# Design review: a minibinder against a CarD-like protein from Coprobacillus cateniformis

Target sequence: MYDQNDYIVYQDGIARVIEVENNQVIIEDYISQEIKNINHHHIIRKICSLETIKDILERIEFIRTVYAPQKKVLEELYQEAMMKYDELEWVKVIKSVYVREKMKKAYSFERAYRIQAEHFLNSEISILLQIPEEEVNQYIINSIHENG

Starting binder sequence: SEEEAEELREELKERRSRIFKKALAIAKEQGDEEGVELVTAFSKITRSAFEKRLEEAESAEEAESVFASHLSLLRALARALDGDDAEEILSVLD

Co-folded model of the target and the binder:
């Protein structure tokens, strides 16, 4: 159940609910600003609470990174993480890729998954903390510890 | 009709392909080797979901909405590229 001006997670991003009509929801995508009708089945959930985001970021140094020695397995682990549509999983992807990028060991597909995870998470953080979306990456990076 | 729906799906797949080809060309012209690899990988990891959602669309309106939503991810890609690449690719998406 969604109300006007709720923020929701849907298949391709974060959006604001403009209007709810029967089985349709009119949304405005946060990044593209595009207004469109979607079936309510395409909405995954409301965005999380500010408290949830703050808790995750405070504990970010303790969040385990994703790793597997075989490239194909690592790719599958990232894909599995993204399909959960979960803030902790998005942070795991971002942190994992950041650490490996600093060591110049990240594959291009890892960077691609980081961009995808950032698309969801950065929109959510931008909304919840009221900071410009383009400033969120530095905010997250400042929270990350490097683990060797 | 099913024939009209299939034409639209193929058109939208081709529009996506053209966008990625343009993004790739921009990165190549700028000499951004990392950007070329990133555009390629991003196209690969997002294609299956995009095509699946197009096949699941029940109307032309829904199919266009799937494409428009996919553009949000493409803008995220553009912003992740080098500043010169990013601006040029964003203008292509508009």
């Amino acid at each position: 159940m969604y109300d006007q001006n709720d923020y929701i997670v849907y298949q391709d991003g974060i959006a604001r609910v403009i209007e709810v009509e029967n089985n349709q929801v009119i949304i405005e995508d946060y990044i593209s600003q595009e207004i469109k009708n979607i079936n309510h089945h395409h909405i995954i959930r409301k965005i999380c609470s500010l408290e949830t985001i703050k808790d995750i970021l405070e504990r970010i140094e303790f969040i385990r990174t994703v790793y597997a020695p075989q490239k194909k397995v690592l790719e599958e682990l990232y894909q599995e993480a993204m399909m959960k549509y979960d803030e902790l999983e998005w942070v795991k992807v971002i942190k994992s890729v950041y650490v490996r990028e600093k060591m110049k060991k990240a594959y291009s597909f890892e960077r691609a998954y980081r961009i995808q995870a950032e698309h969801f998470l950065n929109s959510e953080i931008s909304i919840l903390l009221q900071i410009p979306e383009e400033e969120v990456n530095q905010y997250i990076i400042n929270s990350i510890h490097e683990n060797g | 009709s099913e024939e009209e729906a299939e034409e639209l799906r193929e058109e939208l797949k081709e529009r996506r392909s053209r966008i990625f080809k343009k993004a790739l060309a921009i990165a190549k012209e700028q000499g951004d080797e990392e950007g070329v690899e990133l555009v390629t990988a991003f196209s690969k990891i997002t294609r299956s979901a995009f095509e699946k959602r197009l096949e699941e669309a029940e109307s032309a309106e829904e199919a266009e909405s799937v494409f428009a939503s996919h553009l949000s991810l493409l803008r995220a890609l553009a912003r992740a590229l080098d500043g010169d690449d990013a601006e040029e690719i964003l203008s292509v998406l508009d």

The target is a CarD-like/TRCF RNAP-interacting domain-containing protein from Coprobacillus cateniformis, and the sequence shown may be one domain of it. The binder is a helical miniprotein of 94 residues. All structures here are computed, so every effect on binding is a prediction and none is a measurement.

The site combines a helical surface, running from target S108 to H119, with neighboring strands and loops nearer the target's N terminus. From the binder's helix 2, L38, A41, F42 and I45 rest against a patch formed by target S108, F109, R111, A112, Y113 and I115. Binder E37 hydrogen-bonds to target S108, and binder R53 forms a salt bridge with target D12.

Helix 3 of the binder spans both parts of the site. Its L73 and A76 lie against target H119, and its A80 against target I115. Binder S72 hydrogen-bonds to target D29 and H119, binder S69 does the same with target K36, and binder R79 pairs with target E133. Each design below mutates the working design, meaning the best one so far, and is compared with it.

## 1. A41V + K44R

With A41V + K44R in helix 2, the binder is predicted to bind worse. Binder A41 originally sits against target S108 and F109, while binder K44 only grazes target E75. The mutant has no reliable modeled pose, so its contacts are unknown.

Valine adds a branch close to the backbone and may crowd a spot that suits alanine, whereas arginine keeps the charge at a peripheral position. That makes A41V the likelier cause, but the pair cannot be separated. The starting sequence remains the working design.

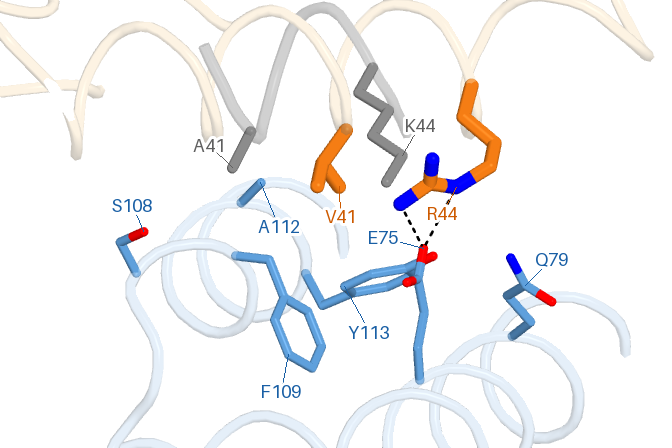
Binder mutations A41V + K44R near target E75, S108 and F109, with old side chains in gray, new ones in orange and target residues in blue. The close-ups each come from a single predicted structure, whose polar contacts are dashed; the text counts only contacts that most of the models share.

## 2. S72E + L73S

The helix 3 pair S72E + L73S is expected to make a much weaker binder. Before the change, binder S72 hydrogen-bonds to target D29 and H119, and binder L73 leans on that same histidine. Afterward the binder cannot be placed with confidence.

Glutamate would put a longer, negatively charged side chain beside the target's aspartate, and serine would remove most of the leucine's nonpolar surface. Either could account for the loss, and neither is kept.

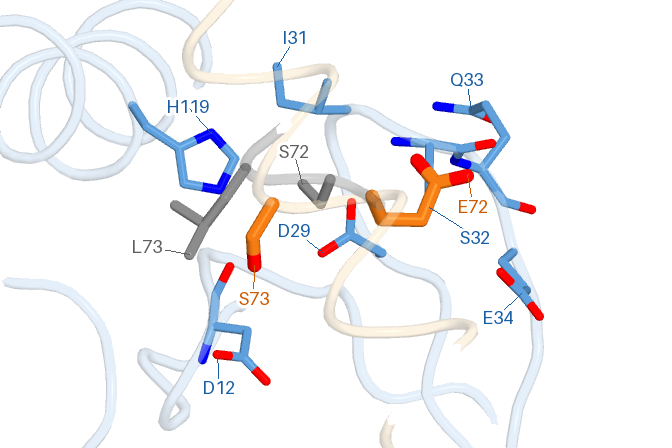
S72E + L73S laid onto the earlier design's pose, near target D12, D29, E34 and H119.

## 3. A76I

A76I, also in helix 3, is predicted to bind far worse. The methyl group of binder A76 lies against target H119, and the isoleucine version yields no dependable complex. A larger hydrophobic residue can help where there is a cavity to fill. Here the result suggests that the helix already sits too close to the target to admit one. The working design keeps alanine.

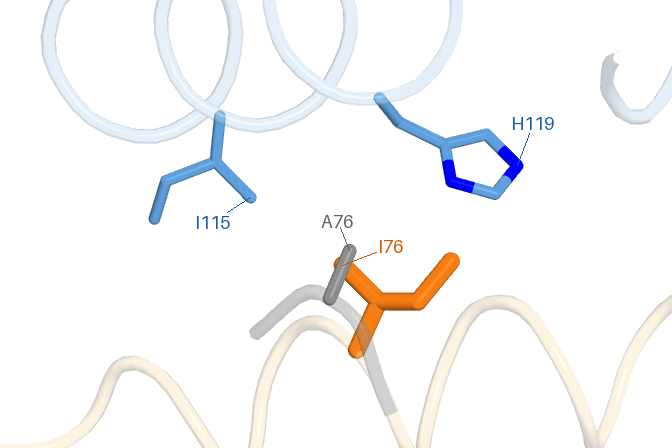
A76I beside target I115 and H119.

## 4. A76L

The A76L design is expected to be a far weaker binder. Leucine replaces the same alanine facing target H119, and again the pose is uncertain. Leucine branches farther from the backbone than isoleucine and is well suited to helices, so its similar result points toward size as the shared problem. The mutation is dropped.

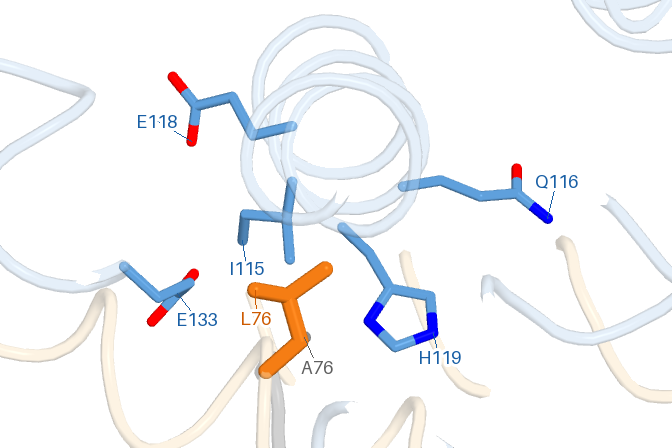
A76L laid onto the earlier design's pose, with target I115, Q116, E118 and H119 nearby.

## 5. A76W + L77V

Combining A76W + L77V gives a design predicted to bind much worse. In the working design, binder A76 contacts target H119 and binder L77 only brushes target I115. No trustworthy pose emerges for the mutant.

Tryptophan is far bulkier than the residues already tried at position 76, so crowding is a reasonable inference. Valine's lower preference for helices could add to the cost. Both mutations are set aside.

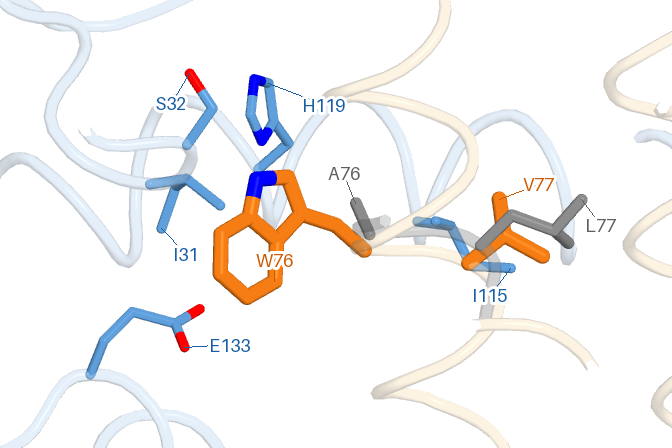
A76W + L77V laid onto the earlier design's pose, near target I31, S32, I115 and H119.

## 6. L73N

On its own, L73N is expected to weaken binding. It swaps the binder leucine that touches target H119 for a polar residue of similar size, and the resulting complex is too uncertain to read. Asparagine needs hydrogen-bond partners if buried and is a poorer helix former. Together with design 2, this suggests that position 73 prefers a nonpolar, helix-friendly residue. Leucine stays.

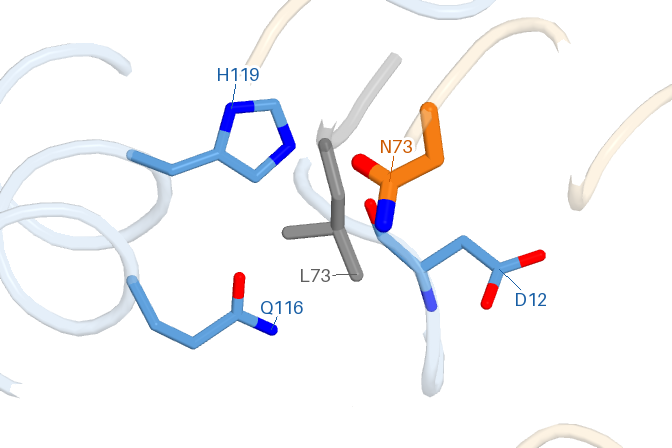
L73N among target D12, Q116 and H119.

## 7. S69N + A76W

Predicted binding is far worse for S69N + A76W. Binder S69 originally touches target D12 and hydrogen-bonds to target K36, while binder A76 meets target H119. The model offers no firm arrangement after the change.

Both designs containing W76 fare badly, which fits a shortage of room there. This one therefore says little about asparagine at position 69. The working design is still the starting sequence.

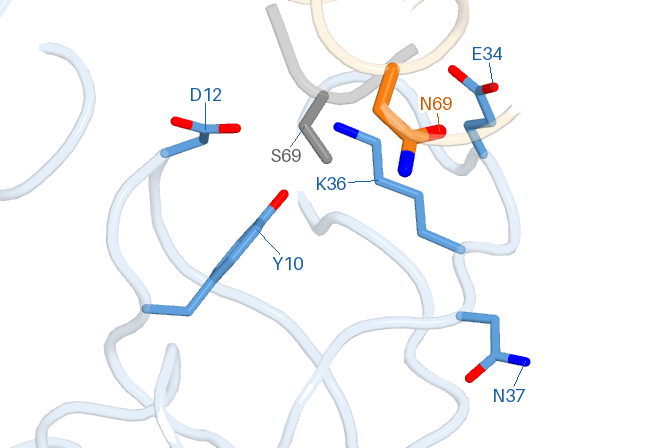
The S69N mutation of this design, near target Y10, D12, K36 and N37.

## 8. A76H

A76H is predicted to bind worse, though the drop is smaller than with isoleucine or leucine. It places a binder histidine where alanine meets target H119, and again no pose is well supported. Aliphatic, aromatic and polar replacements have now all fallen short of alanine. All are larger, so tight space is the simplest explanation, and A76 is retained.

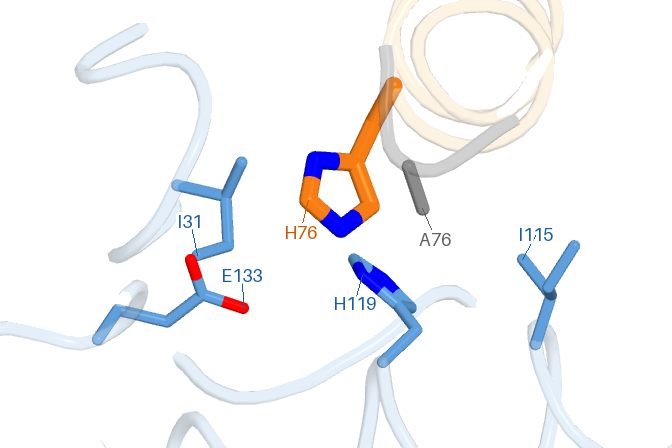
A76H near target I31, I115, H119 and E133.

## 9. F42Y + R53S

With F42Y + R53S in helix 2, the design is expected to be a stronger binder. Binder F42 contacts target A112 and I115, and the tyrosine that replaces it keeps the contact with A112. Binder R53 touches target Q11, forms a salt bridge with target D12 and hydrogen-bonds to target Y85. The much shorter S53 instead hydrogen-bonds to target Q11 and rests against target H42, with a backbone hydrogen bond there too.

The whole pose shifts. Binder E37 trades its original hydrogen bond to target S108 for one to that residue's backbone, and gains a salt bridge with target K71. Binder E34 comes against target S108, while binder A41 leaves it and binder L38 leaves target I115.

Removing the long arginine may let the binder settle differently, even at the price of a salt bridge, although the tyrosine could also contribute. Both mutations enter the working design.

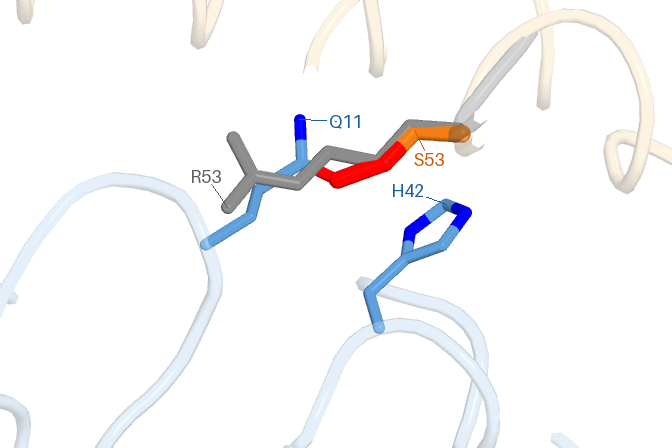
R53S beside target Q11 and H42, with the old binder laid onto the new pose.

## 10. L12A

The helix 1 mutation L12A is predicted to bind far better. Neither leucine nor alanine at this binder position makes a stable contact with the target, and the differences appear along helix 2. Binder L38 and Y42 both now reach target I115, and binder E37 recovers its original hydrogen bond to target S108. The contacts that binder E34 and E37 acquired in design 9 disappear.

A smaller side chain may alter how the binder's helices fit together and so improve the seating of helix 2. The contacts do not establish that mechanism. L12A is carried forward.

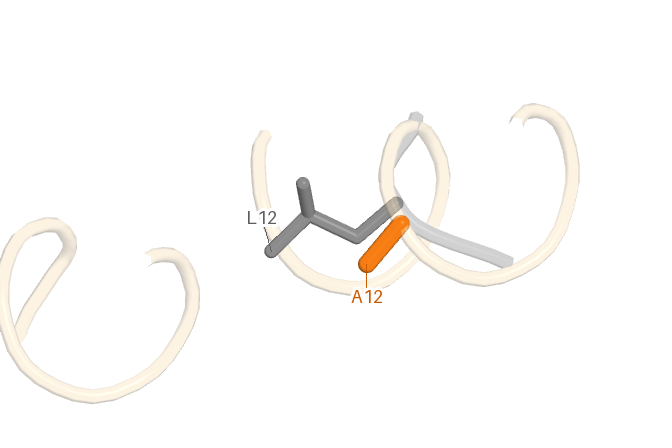
L12A with the old binder laid onto the new pose and no target residue close enough to draw.

## 11. S65N

S65N, in helix 3, is expected to bind better. Binder S65 hydrogen-bonds to the backbone of target N37. Asparagine lies against that residue and reaches on to hydrogen-bond with target Q24 and N39, both in loops.

Its neighbors join in: binder E61 hydrogen-bonds to target Q24, and binder E62 contacts target N39, including through a backbone hydrogen bond. Binder L73 loses touch with target H119, so that particular contact appears dispensable. An amide can both donate and accept hydrogen bonds, which plausibly suits this amide-rich corner of the target. The working design now includes N65.

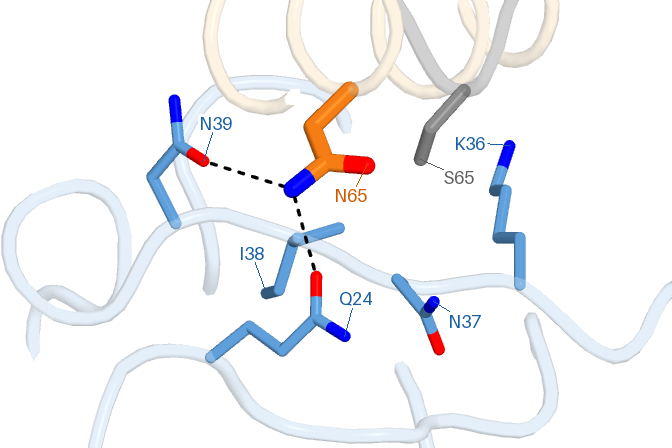
S65N with target Q24, K36, N37, I38 and N39.

## 12. T40R + A49Q

The helix 2 pair T40R + A49Q is predicted to bind about as well as the working design. Binder position 40 has no lasting target contact with either residue. Binder A49 has none either, but glutamine extends to target Q11 and hydrogen-bonds to target Y85.

Elsewhere, binder L73 picks up target F120, and binder E37 loses its hydrogen bond to target S108. These changes may offset each other, or may each be worth little. Neither mutation is adopted.

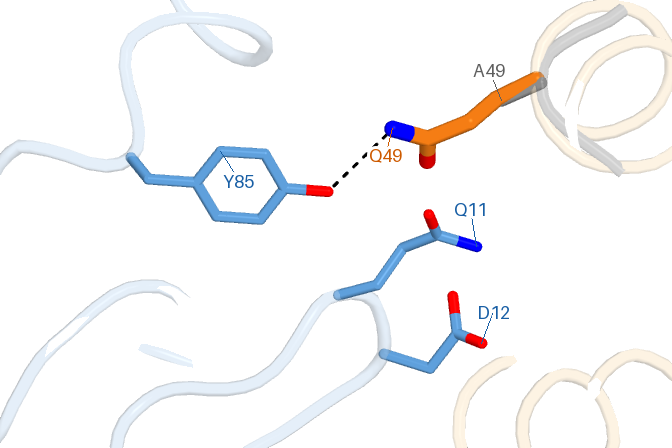
The A49Q mutation of this design, near target Q11, D12 and Y85.

## 13. G35N

Expected binding is essentially unchanged by G35N. This binder position lies in helix 2 but does not engage the target as either glycine or asparagine. The added amide has no steady partner across the interface, consistent with the neutral result. The working design keeps G35.

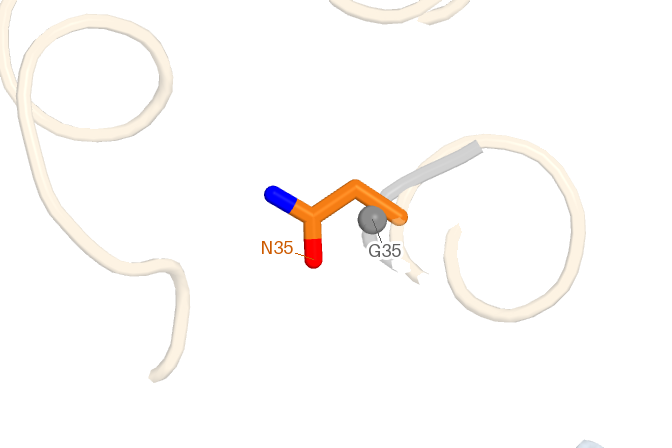
G35N, with no target residue near enough to be shown.

## 14. E37D + A68S

E37D + A68S is expected to produce a far weaker binder. In helix 2, the shorter D37 preserves the hydrogen bond to target S108 and also rests against it. In helix 3, binder A68 makes a backbone hydrogen bond to target K36, whereas S68 has no consistent contact.

The region around binder N65 loosens too. N65 no longer lies against target N37, and binder E61 and E62 lose their hydrogen bonds to target Q24 and N39. A new salt bridge between binder K44 and target E75 does not appear to compensate. The losses cluster near position 68, but both new residues favor helices less than the old ones and either could be responsible. The pair is discarded.

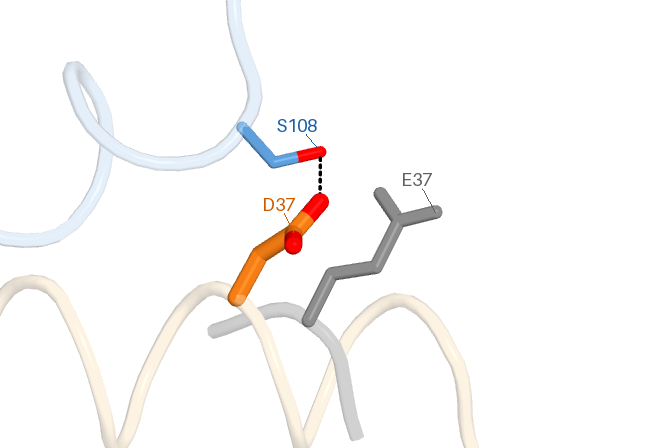
The E37D mutation of this design, beside target S108.

## 15. A23M + A49Q

With A23M + A49Q, the binder is predicted to bind neither better nor worse. Binder position 23, in helix 1, stays out of the interface before and after. Binder Q49 again touches target Q11 and hydrogen-bonds to target Y85, which alanine does not do.

These contacts have now appeared alongside different partner mutations without a predicted benefit. A polar contact may simply replace equally good interactions with water. The working design is unchanged.

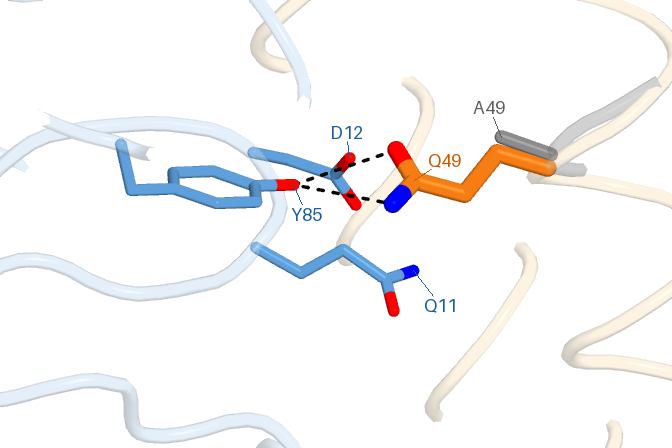
The A49Q mutation of this design, with target Q11, D12 and Y85.

## 16. V92L

V92L, in helix 4, is predicted to bind much worse. Neither residue at this binder position holds a contact with the target, yet the interface changes. Binder E61 loses target Q24 and binder E62 loses target N39. Meanwhile binder E56 gains a hydrogen bond to target H42, and binder S69 touches and hydrogen-bonds to target K36.

The larger side chain may disturb the binder's own packing and displace helix 3, though the contacts alone do not explain so large a drop. Valine is retained.

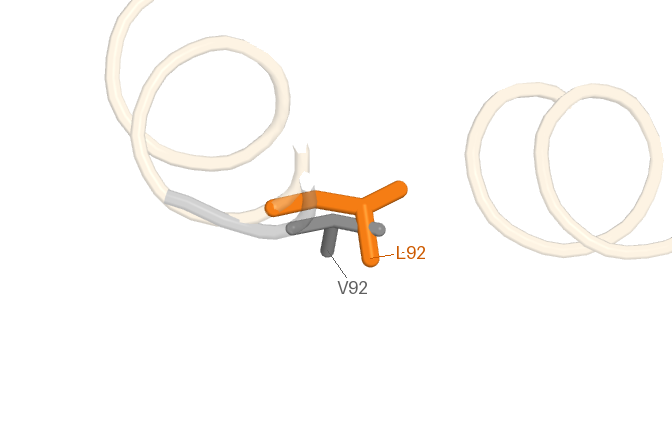
V92L with the old binder laid onto the new pose and no target residue within drawing range.

## 17. E37D + I45T

A much weaker binder is expected from E37D + I45T. In the working design, binder E37 hydrogen-bonds to target S108, and binder I45 covers target A112 and Y113. The mutant cannot be positioned reliably.

Threonine would shrink a hydrophobic contact and bring a hydroxyl into it. However, E37D appears in design 14 as well, with a similarly large predicted loss, so I45T cannot take sole blame. Neither is carried forward.

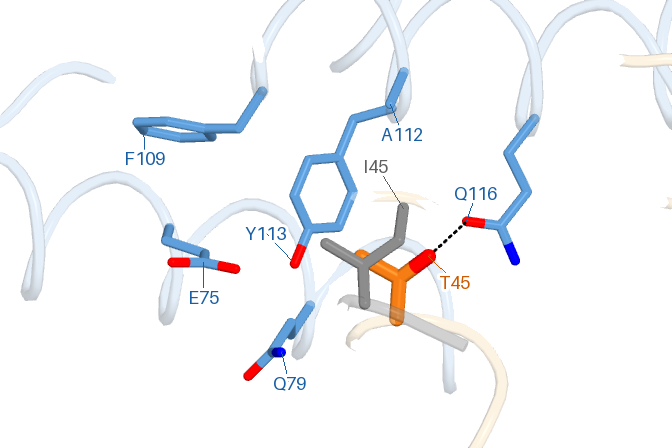
The I45T mutation of this design, near target F109, A112, Y113 and Q116.

## 18. Y42S

The Y42S design is predicted to bind far worse. Binder Y42 spreads its ring over target A112 and I115, and with serine there is no convincing pose. Serine keeps a hydroxyl but has neither the reach nor the nonpolar surface of tyrosine. Since phenylalanine also makes these contacts, the large ring is probably what matters. Tyrosine stays.

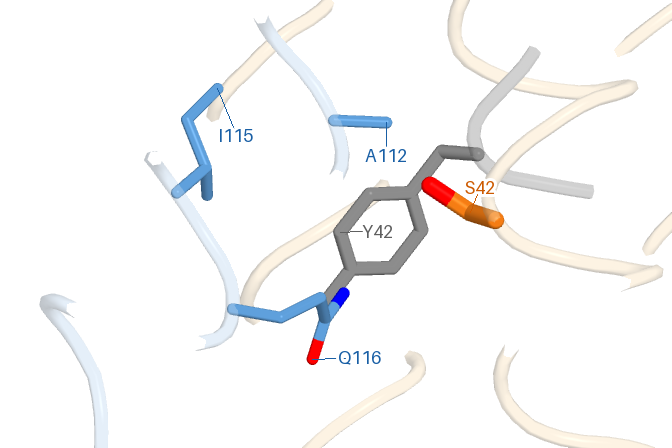
Y42S facing target A112, I115 and Q116.

## The final design and what the target favors

The best design overall is design 11, which carries L12A + F42Y + R53S + S65N. It is predicted to bind far better than the starting sequence, and its interface is modeled with confidence.

Final binder sequence: SEEEAEELREEAKERRSRIFKKALAIAKEQGDEEGVELVTAYSKITRSAFEKSLEEAESAEEAENVFASHLSLLRALARALDGDDAEEILSVLD

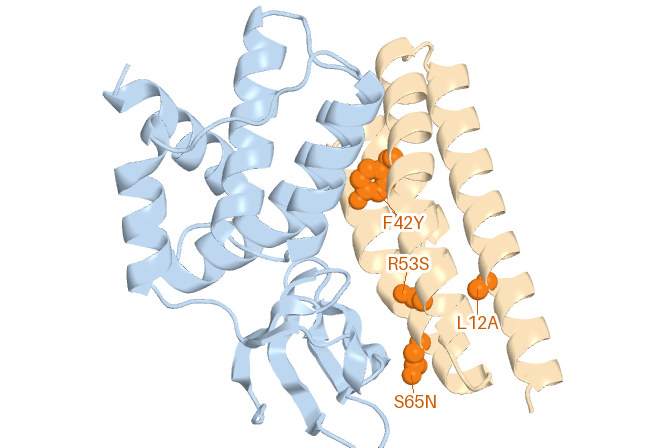
The final complex, with the target in pale blue, the binder in pale orange and the side chains that differ from the start as orange spheres.

The predictions favor a largely hydrophobic face on the binder's helix 2, with L38, A41, Y42 and I45 covering the target helix from S108 to I115, and binder E37 hydrogen-bonding to target S108. The clearest need is a large side chain at position 42, where both residues that fit are aromatic. A41, I45 and E37 are sensible to keep, and S53 suits target Q11, though each of these positions is tested only in pairs of mutations.

On helix 3, the predictions favor alanine at position 76 against target H119, and leucine over a polar residue at 73. Binder S72 sits at the center of a polar network with target Y10, D12, D29 and H119, and binder A68 holds a backbone hydrogen bond to target K36. Asparagine at binder position 65 extends the interface to target Q24 and N39, supported by binder E61 and E62.

The mutations to avoid are those that enlarge position 76, remove the ring at 42 or make 73 polar, and pairs that include E37D or S72E warrant caution. Extra contacts from binder position 49 bring no predicted gain. Positions away from the target also deserve care, since the predictions strongly favor alanine over leucine at binder position 12 and valine over leucine at 92.